Biochemist: The target is an outer membrane protein, possibly a single domain of it: MKKLFTILTLFISITAFSQDPFLQKSNLEAKKEAIKLTDRYNRELALSGDQILLFQQKVEEFLIRRQEIEAAGFTGKLKLDQLYKNQQEETADMQDILTHQQLQVYKQVKPEIQPLEIVKEKAKKDD

The starting binder is a nanobody, numbered sequentially along its chain: QVQLVESGGGLVQAGGSLRLSCAASGNLYSISLMGWYRQTPGSQRELVATIIAGSSGFAGNTNYVDSVKGRFTISGDNAKNTVYLQMSSLKPEDTAVYYCNLYQYDDSVDTDAEYWGQGTQVTVSS

Predicted complex (target, then binder):
């Protein structure tokens, strides 16, 4: 009886927590940031109307993944490795959206438009 | 600038349906975020639903607040620059002023631009 009641309480609590309004608000902020980034990239890439919608969705997806990396508590080199892997995966996915020529420009401008870390001086140290 | 004109609000019985419309005009950019918010007296505006609007159409990447999932649907008509909120299975708790919102970004001046409609009242009687 008591053990079953405890298990039920745990499940209910987990479900309620996953609907946190702060998580919904940060997803809205990711959508707005993706729009800003997409507009900046579009000035360099000349995206078609269909490409711009797919591009925005992809940027938003990887901004959310970055938020998860930031929330996971990684520090130092491990955090930078995770952020770098995230950028590599985004660039790989962009191959399905961009032409070869657009992808070359994308890779060139990405370090300026989306530096690996917002604190640019610390994140841009050499390899 | 951008103008947003809402319509479709009114009084409806619980369990009923309404369709809100928001027609956008003016200097619309290649991509924007459109959505519906609602507000009751004494509370802040809350997000209801969002949709990405582009020059070639609307993206299927829509978001909803949990309380309306499965009951409300956001969609768009690119030819009319119009976003819709189809509201079904309405509850008294859905009673609010509904506002259309458009967000876009102008990179040339690094400035966010956010526009609001005047709002449309939705009243759901029990």
């Amino acid at each position: 009886m008591k053990k079953l009641f405890t298990i039920l309480t745990l499940f209910i609590s987990i479900t309620a927590f996953s609907q946190d309004p702060f998580l919904q608000k940060s997803n809205l902020e990711a959508k707005k940031e993706a729009i800003k980034l997409t507009d900046r990239y579009n000035r360099e890439l000349a995206l078609s109307g269909d490409q711009i919608l797919l591009f925005q969705q992809k940027v938003e997806e990887f901004l959310i993944r970055r938020q998860e990396i930031e929330a996971a508590g990684f520090t130092g080199k491990l955090k930078l490795d995770q952020l770098y892997k995230n950028q590599q995966e985004e660039t790989a996915d962009m191959q399905d959206i961009l032409t070869h020529q657009q992808l070359q420009v994308y890779k060139q401008v990405k370090p300026e438009i989306q530096p690996l870390e917002i604190v640019k001086e610390k994140a841009k140290k050499d390899d | 600038q951008v103008q947003l004109v809402e319509s479709g609000g009114g009084l409806v019985q619980a369990g009923g349906s309404l369709r809100l419309s928001c027609a956008a005009s003016g200097n619309l950019y290649s991509i924007s975020l459109m959505g519906w918010y609602r507000q009751t007296p004494g509370s802040q505006r809350e997000l209801v639903a969002t949709i990405i609007a582009g020059s070639s159409g609307f993206a299927g990447n829509t978001n909803y607040v949990d309380s309306v999932k499965g009951r409300f649907t956001i969609s768009g008509d690119n030819a009319k620059n119009t976003v819709y909120l189809q509201m079904s299975s309405l509850k008294p708790e859905d009673t609010a002023v509904y506002y259309c919102n458009l967000y876009q970004y102008d990179d040339s001046v690094d400035t966010d631009a956010e526009y609001w409609g005047q709002g449309t009242q939705v009243t759901v009687s029990s």

Structural biologist: All structures and binding effects here are computed rather than measured, and could be mistaken.

Biochemist: The first step gives the binder glycine in place of Thr50 and aspartate in place of Ser108. Which way does binding move?

Structural biologist: Sharply downward, by prediction, so the starting design remains our template. Thr50 in CDR2 only grazes the target's Leu28 and Lys31, and Ser108 in CDR3 its Arg43, yet the variant has no reliable placement. Such faint contacts don't explain the drop, though glycine might loosen CDR2.

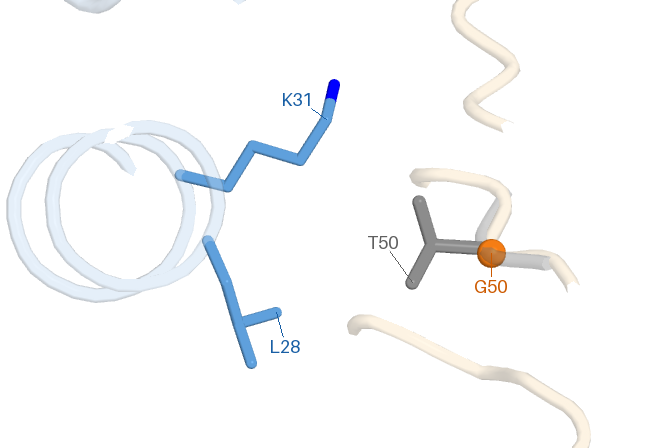
Glycine in place of Thr50, overlaid on the template's pose near target Leu28 and Lys31, with the old residue gray, the new orange and the target's blue. These views use one predicted model apiece and draw its polar contacts as dashes; only those that persist from model to model count as bonds in the text.

Biochemist: Suppose I drop the variant with glycine in place of Ser30 and isoleucine in place of Leu33. Would I miss a better binder?

Structural biologist: No, predicted binding declines steeply. In CDR1, Ser30 brushes the target's Asn42 and Ile52, while Leu33 rests against its Lys31, Lys32 and Ile35. No dependable complex emerges afterward. Isoleucine branches nearer the backbone than leucine and may fit this helix poorly, but the glycine could also matter.

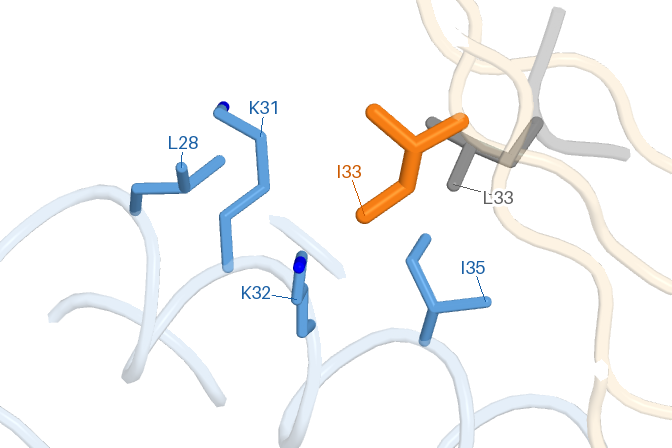
Isoleucine in place of Leu33, beside target Leu28, Lys31, Lys32 and Ile35.

Biochemist: With valine in place of Ala59 and arginine in place of Tyr103, does the binder attach better?

Structural biologist: No, it is predicted to attach far less well, and its position becomes uncertain. Ala59 in CDR2 hardly reaches the target's Leu53 and Gln57, whereas Tyr103 in CDR3 lies against its Lys32 and Ile35. A ring suits the hydrocarbon parts of those side chains, so losing it is a plausible cost.

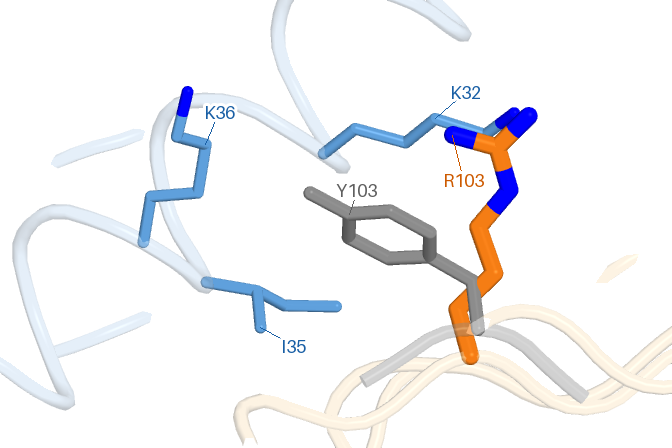
Arginine in place of Tyr103, overlaid on the template's pose near target Lys32, Ile35 and Lys36.

Biochemist: Would leucine in place of Ile31, methionine in place of Tyr103 and aspartate in place of Glu114 make it bind differently from the template?

Structural biologist: Yes, much more weakly, as modelled. Ile31 in CDR1 meets the target's Ile35, Ile52 and Gln56, and Glu114 in CDR3 forms a salt bridge with its Lys32. Methionine lacks Tyr103's flat ring and aspartate shortens the acid's reach, but without a trustworthy structure I can't apportion blame.

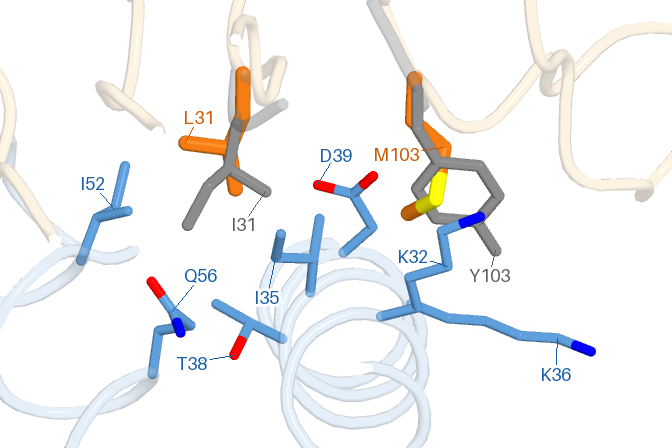
Leucine in place of Ile31 and methionine in place of Tyr103, near target Lys32, Ile35, Ile52 and Gln56.

Biochemist: Take glutamine in place of Ile31, tyrosine in place of Gly57 and glutamate in place of Tyr103. Stronger binder, weaker binder or no change?

Structural biologist: A far weaker binder is predicted, with no settled orientation. Both side chains that covered the target's Ile35 become more polar, probably a poor match for that hydrophobic spot. Tyrosine also adds bulk in CDR2, where Gly57 just skims the target's Leu53.

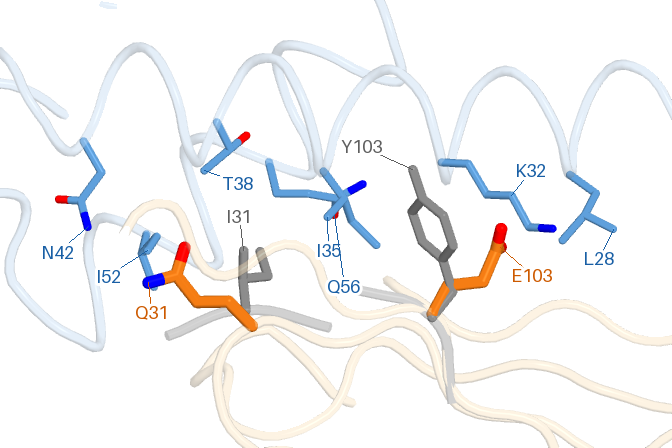
Glutamine in place of Ile31 and glutamate in place of Tyr103, overlaid on the template's pose near target Lys32, Ile35, Ile52 and Gln56.

Biochemist: True or false: tyrosine in place of Gly57, arginine in place of Tyr105 and glutamine in place of Asp107 would cost binding.

Structural biologist: True, the expected loss is large, and the template stands. In CDR3, Tyr105 leans on the target's Lys36 and Asp39. Asp107 forms salt bridges with target Arg40 and Arg43, and a backbone hydrogen bond to Asp39. The new contacts are unresolved, but losing a ring and adding positive charge beside this basic stretch may both hurt.

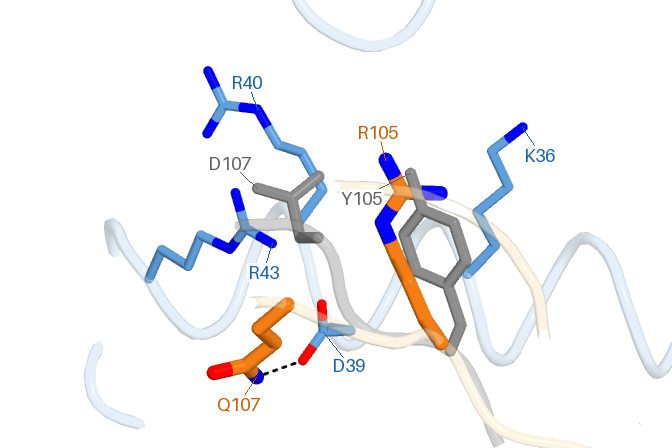
Glutamine in place of Asp107 and arginine in place of Tyr105, near target Lys36, Asp39, Arg40 and Arg43.

Biochemist: Which direction does binding take with valine in place of Asp107, aspartate in place of Ser108 and glutamate in place of Asp112?

Structural biologist: Upward: predicted binding improves, and this becomes the template. Asp107 sat close to the like charge of the target's Asp39. Valine gives up the salt bridges and backbone hydrogen bond but nestles against target Asp39, Arg40 and Arg43. Asp108 now pairs with that Arg43, and Glu112 keeps its predecessor's bridge to target Lys36. Moving the acid along CDR3 may relieve repulsion while preserving attraction, though no edit is tested alone.

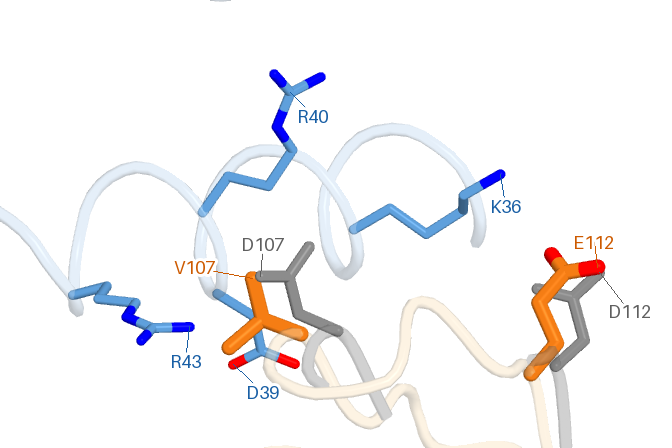
Valine in place of Asp107 and glutamate in place of Asp112, near target Lys36, Asp39, Arg40 and Arg43.

Biochemist: If I set aside aspartate in place of Tyr103 with tryptophan in place of Val107, am I missing a better binder?

Structural biologist: No, computed binding falls far below the new template's, with no credible docking. Aspartate cannot reproduce the ring's contact with target Lys32 and Ile35, and tryptophan may be too large for valine's spot beside target Arg40 and Arg43.

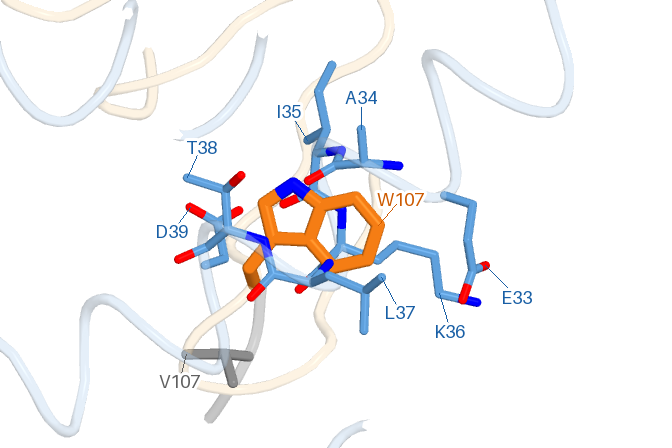
Tryptophan in place of Val107, overlaid on the template's pose with target residues Glu33 through Asp39.

Biochemist: Does it attach better after valine in place of Leu33 and asparagine in place of Tyr105?

Structural biologist: No, much less well in the prediction, which cannot place it reliably. In this template Leu33 contacts the target's Lys31 and Lys32, and Tyr105 its Lys36 and Asp39. Both replacements are smaller and may leave the lysines' hydrocarbon stems uncovered.

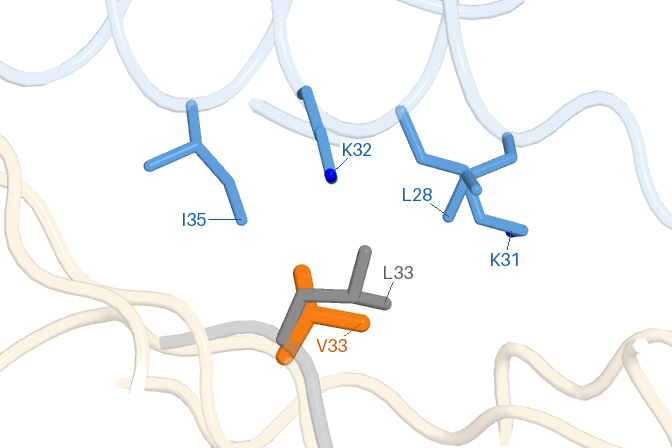
Valine in place of Leu33, overlaid on the template's pose near target Leu28, Lys31, Lys32 and Ile35.

Biochemist: Would binding differ with histidine in place of Ser30, threonine in place of Leu33 and arginine in place of Gly57?

Structural biologist: Yes, it is expected to be far weaker, and the complex is poorly defined. The binder's Ser30 and Gly57 make only glancing contact, so I suspect threonine, which is shorter and more polar than the leucine lying along target Lys31 and Lys32. The bulk added by the other edits could also interfere.

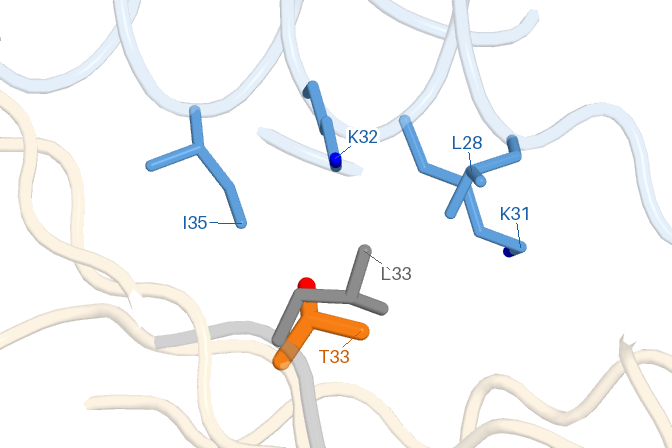
Threonine in place of Leu33, overlaid on the template's pose near target Leu28, Lys31, Lys32 and Ile35.

Biochemist: Sort this step as stronger, weaker or unchanged: proline in place of Ser32, isoleucine in place of Ser55 and arginine in place of Ser56.

Structural biologist: Weaker, by prediction, so the template stays. Ser56 in CDR2 hydrogen-bonds to the target's Gly49 backbone and to Asp50, while Ser32 and Ser55 brush its Ile35 and Gly49, respectively. None of the replacements holds a steady contact.

Elsewhere, the binder's Ser30 gains a hydrogen bond to target Asp39, Ile31 trades target Gln56 for Thr38 and Asp39, and framework Asn61 loses its backbone hydrogen bond to target Lys31. The binder seems to shift, perhaps because arginine cannot fit where serine did.

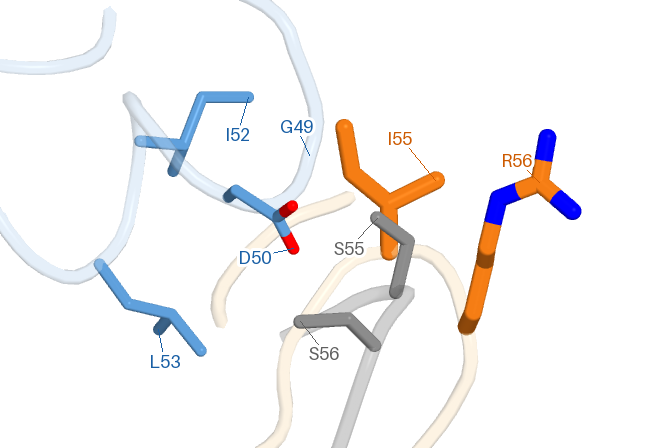
Arginine in place of Ser56 and isoleucine in place of Ser55, near target Gly49, Asp50, Ile52 and Leu53.

Biochemist: True or false: leucine in place of Ile31 and glycine in place of Gln104 would cost binding.

Structural biologist: False; it gains predicted binding and becomes the template. Leu31 keeps the contacts with target Ile35, Ile52 and Gln56 and also reaches Thr38. Position 104 has no stable contact before or after, but CDR3's pairing changes: Asp110 gains a salt bridge to target Arg40 while Asp108 loses its bridge to Arg43. Leucine may fill its patch better, and glycine may let the loop adjust; their shares can't be separated.

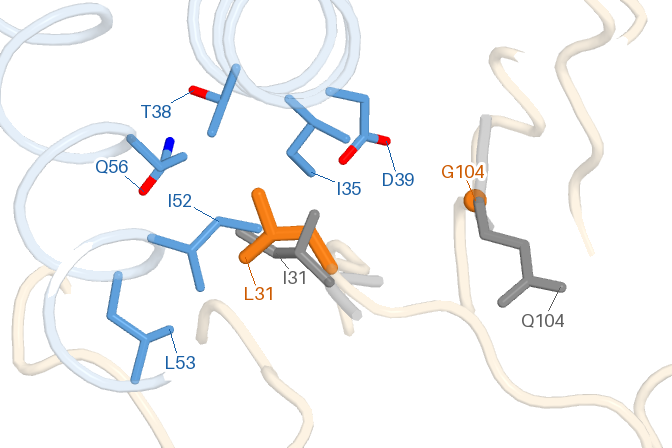
Leucine in place of Ile31 and glycine in place of Gln104, with target Ile35, Thr38, Ile52 and Gln56.

Biochemist: Which way does binding go with glycine in place of Ser32, isoleucine in place of Leu33 and asparagine in place of Asp108?

Structural biologist: Steeply downward, as computed, leaving no convincing arrangement. The binder's Ser32 and Asp108 are marginal contacts here, while Leu33 sits against target Leu28, Lys31 and Lys32. Isoleucine, valine and threonine all branch at the beta carbon, and all accompany large losses at this position. That suggests shape matters, although other edits are always present.

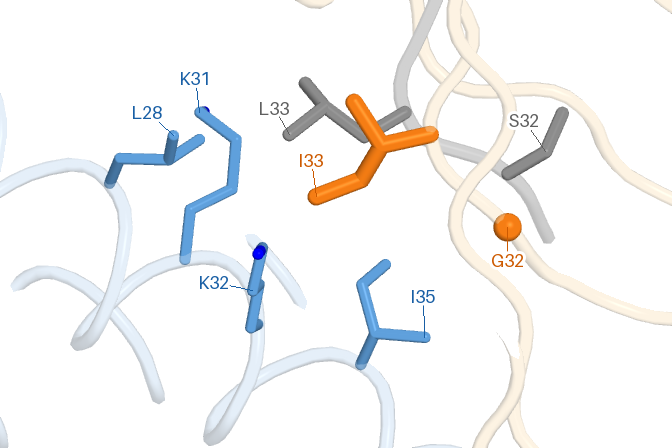
Isoleucine in place of Leu33 and glycine in place of Ser32, near target Leu28, Lys31, Lys32 and Ile35.

Biochemist: Would I overlook a better binder by skipping leucine in place of Ala59, glycine in place of Tyr103 and serine in place of Tyr105?

Structural biologist: No, modelled binding drops heavily, with no clear placement. In this template Ala59 fits against the target's Leu53 and Gln57, and Tyr105 also hydrogen-bonds to its Arg40. Removing both rings probably strips packing from the target helix between Lys32 and Asp39, and leucine may crowd alanine's site.

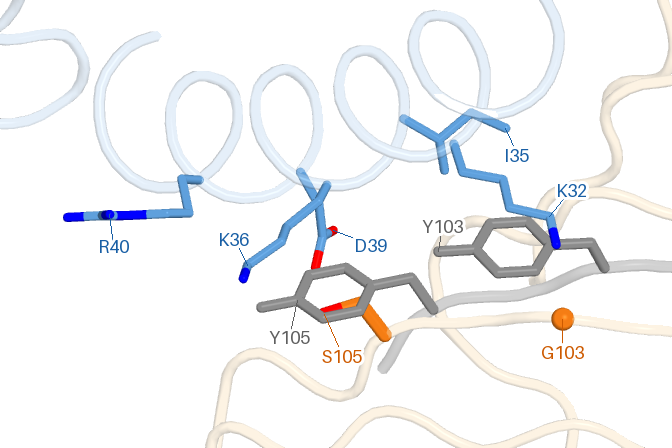
Serine in place of Tyr105 and glycine in place of Tyr103, near target Lys32, Ile35, Lys36, Asp39 and Arg40.

Biochemist: With glutamine in place of the binder's Ile52 and tryptophan in place of Tyr105, does it attach better?

Structural biologist: No, predicted attachment is far poorer, and the new contacts can't be trusted. Ile52 in CDR2 rests on the target's Gln56, and glutamine makes that surface polar. Tryptophan stays aromatic but is larger and lacks tyrosine's hydroxyl, so it may lose the hydrogen bond to target Arg40. Either edit could be responsible.

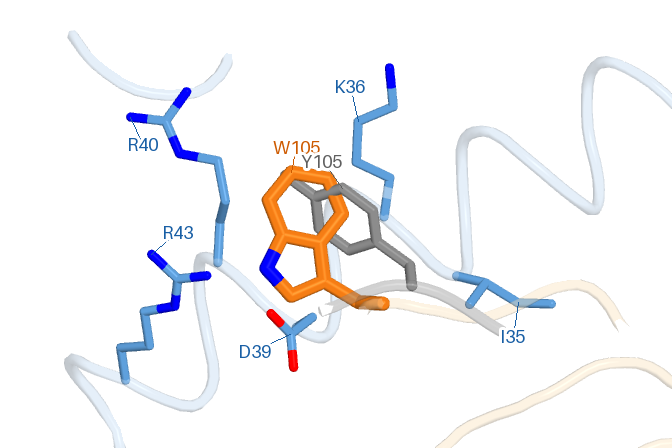
Tryptophan in place of Tyr105, near target Lys36, Asp39 and Arg40.

Biochemist: Which design comes out best overall?

Structural biologist: The template carrying Leu31, Gly104, Val107, Asp108 and Glu112, which has a confidently modelled interface and is predicted to bind far better than the start: QVQLVESGGGLVQAGGSLRLSCAASGNLYSLSLMGWYRQTPGSQRELVATIIAGSSGFAGNTNYVDSVKGRFTISGDNAKNTVYLQMSSLKPEDTAVYYCNLYGYDVDVDTEAEYWGQGTQVTVSS

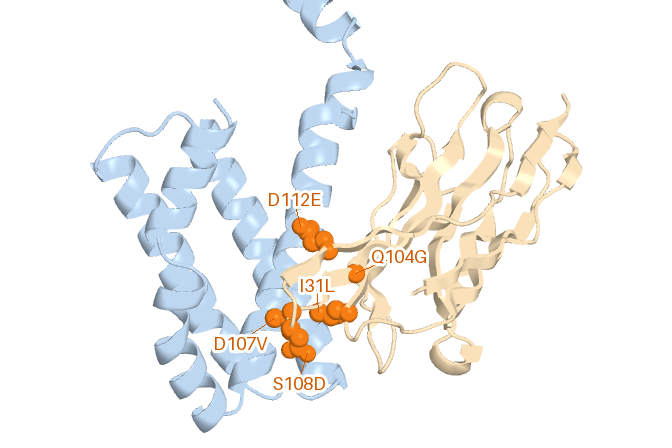
The whole final complex, with the target pale blue, the binder pale orange and side chains that differ from the start as orange spheres.

Biochemist: So what does this target want from a binder?

Structural biologist: The predictions favor hydrophobic packing bordered by acids. On the binder, that means Leu31 against target Ile35, Thr38 and Ile52, Leu33 against target Leu28, Lys31 and Lys32, and Tyr103 and Tyr105 along the same helix. Compact, neutral Val107 suits the spot beside target Asp39, while Asp110, Glu112 and Glu114 pair with the target's Arg40, Lys36 and Lys32, respectively. CDR2 keeps hydrophobic Ile52 and small Ser56 and Ala59, and framework Asn61, Asn63 and Asp66 add hydrogen bonds.

They disfavor beta-branched residues at binder position 33, replacing either tyrosine, and added bulk around positions 55 to 59. Because every step combines edits, these preferences for single positions remain inferences.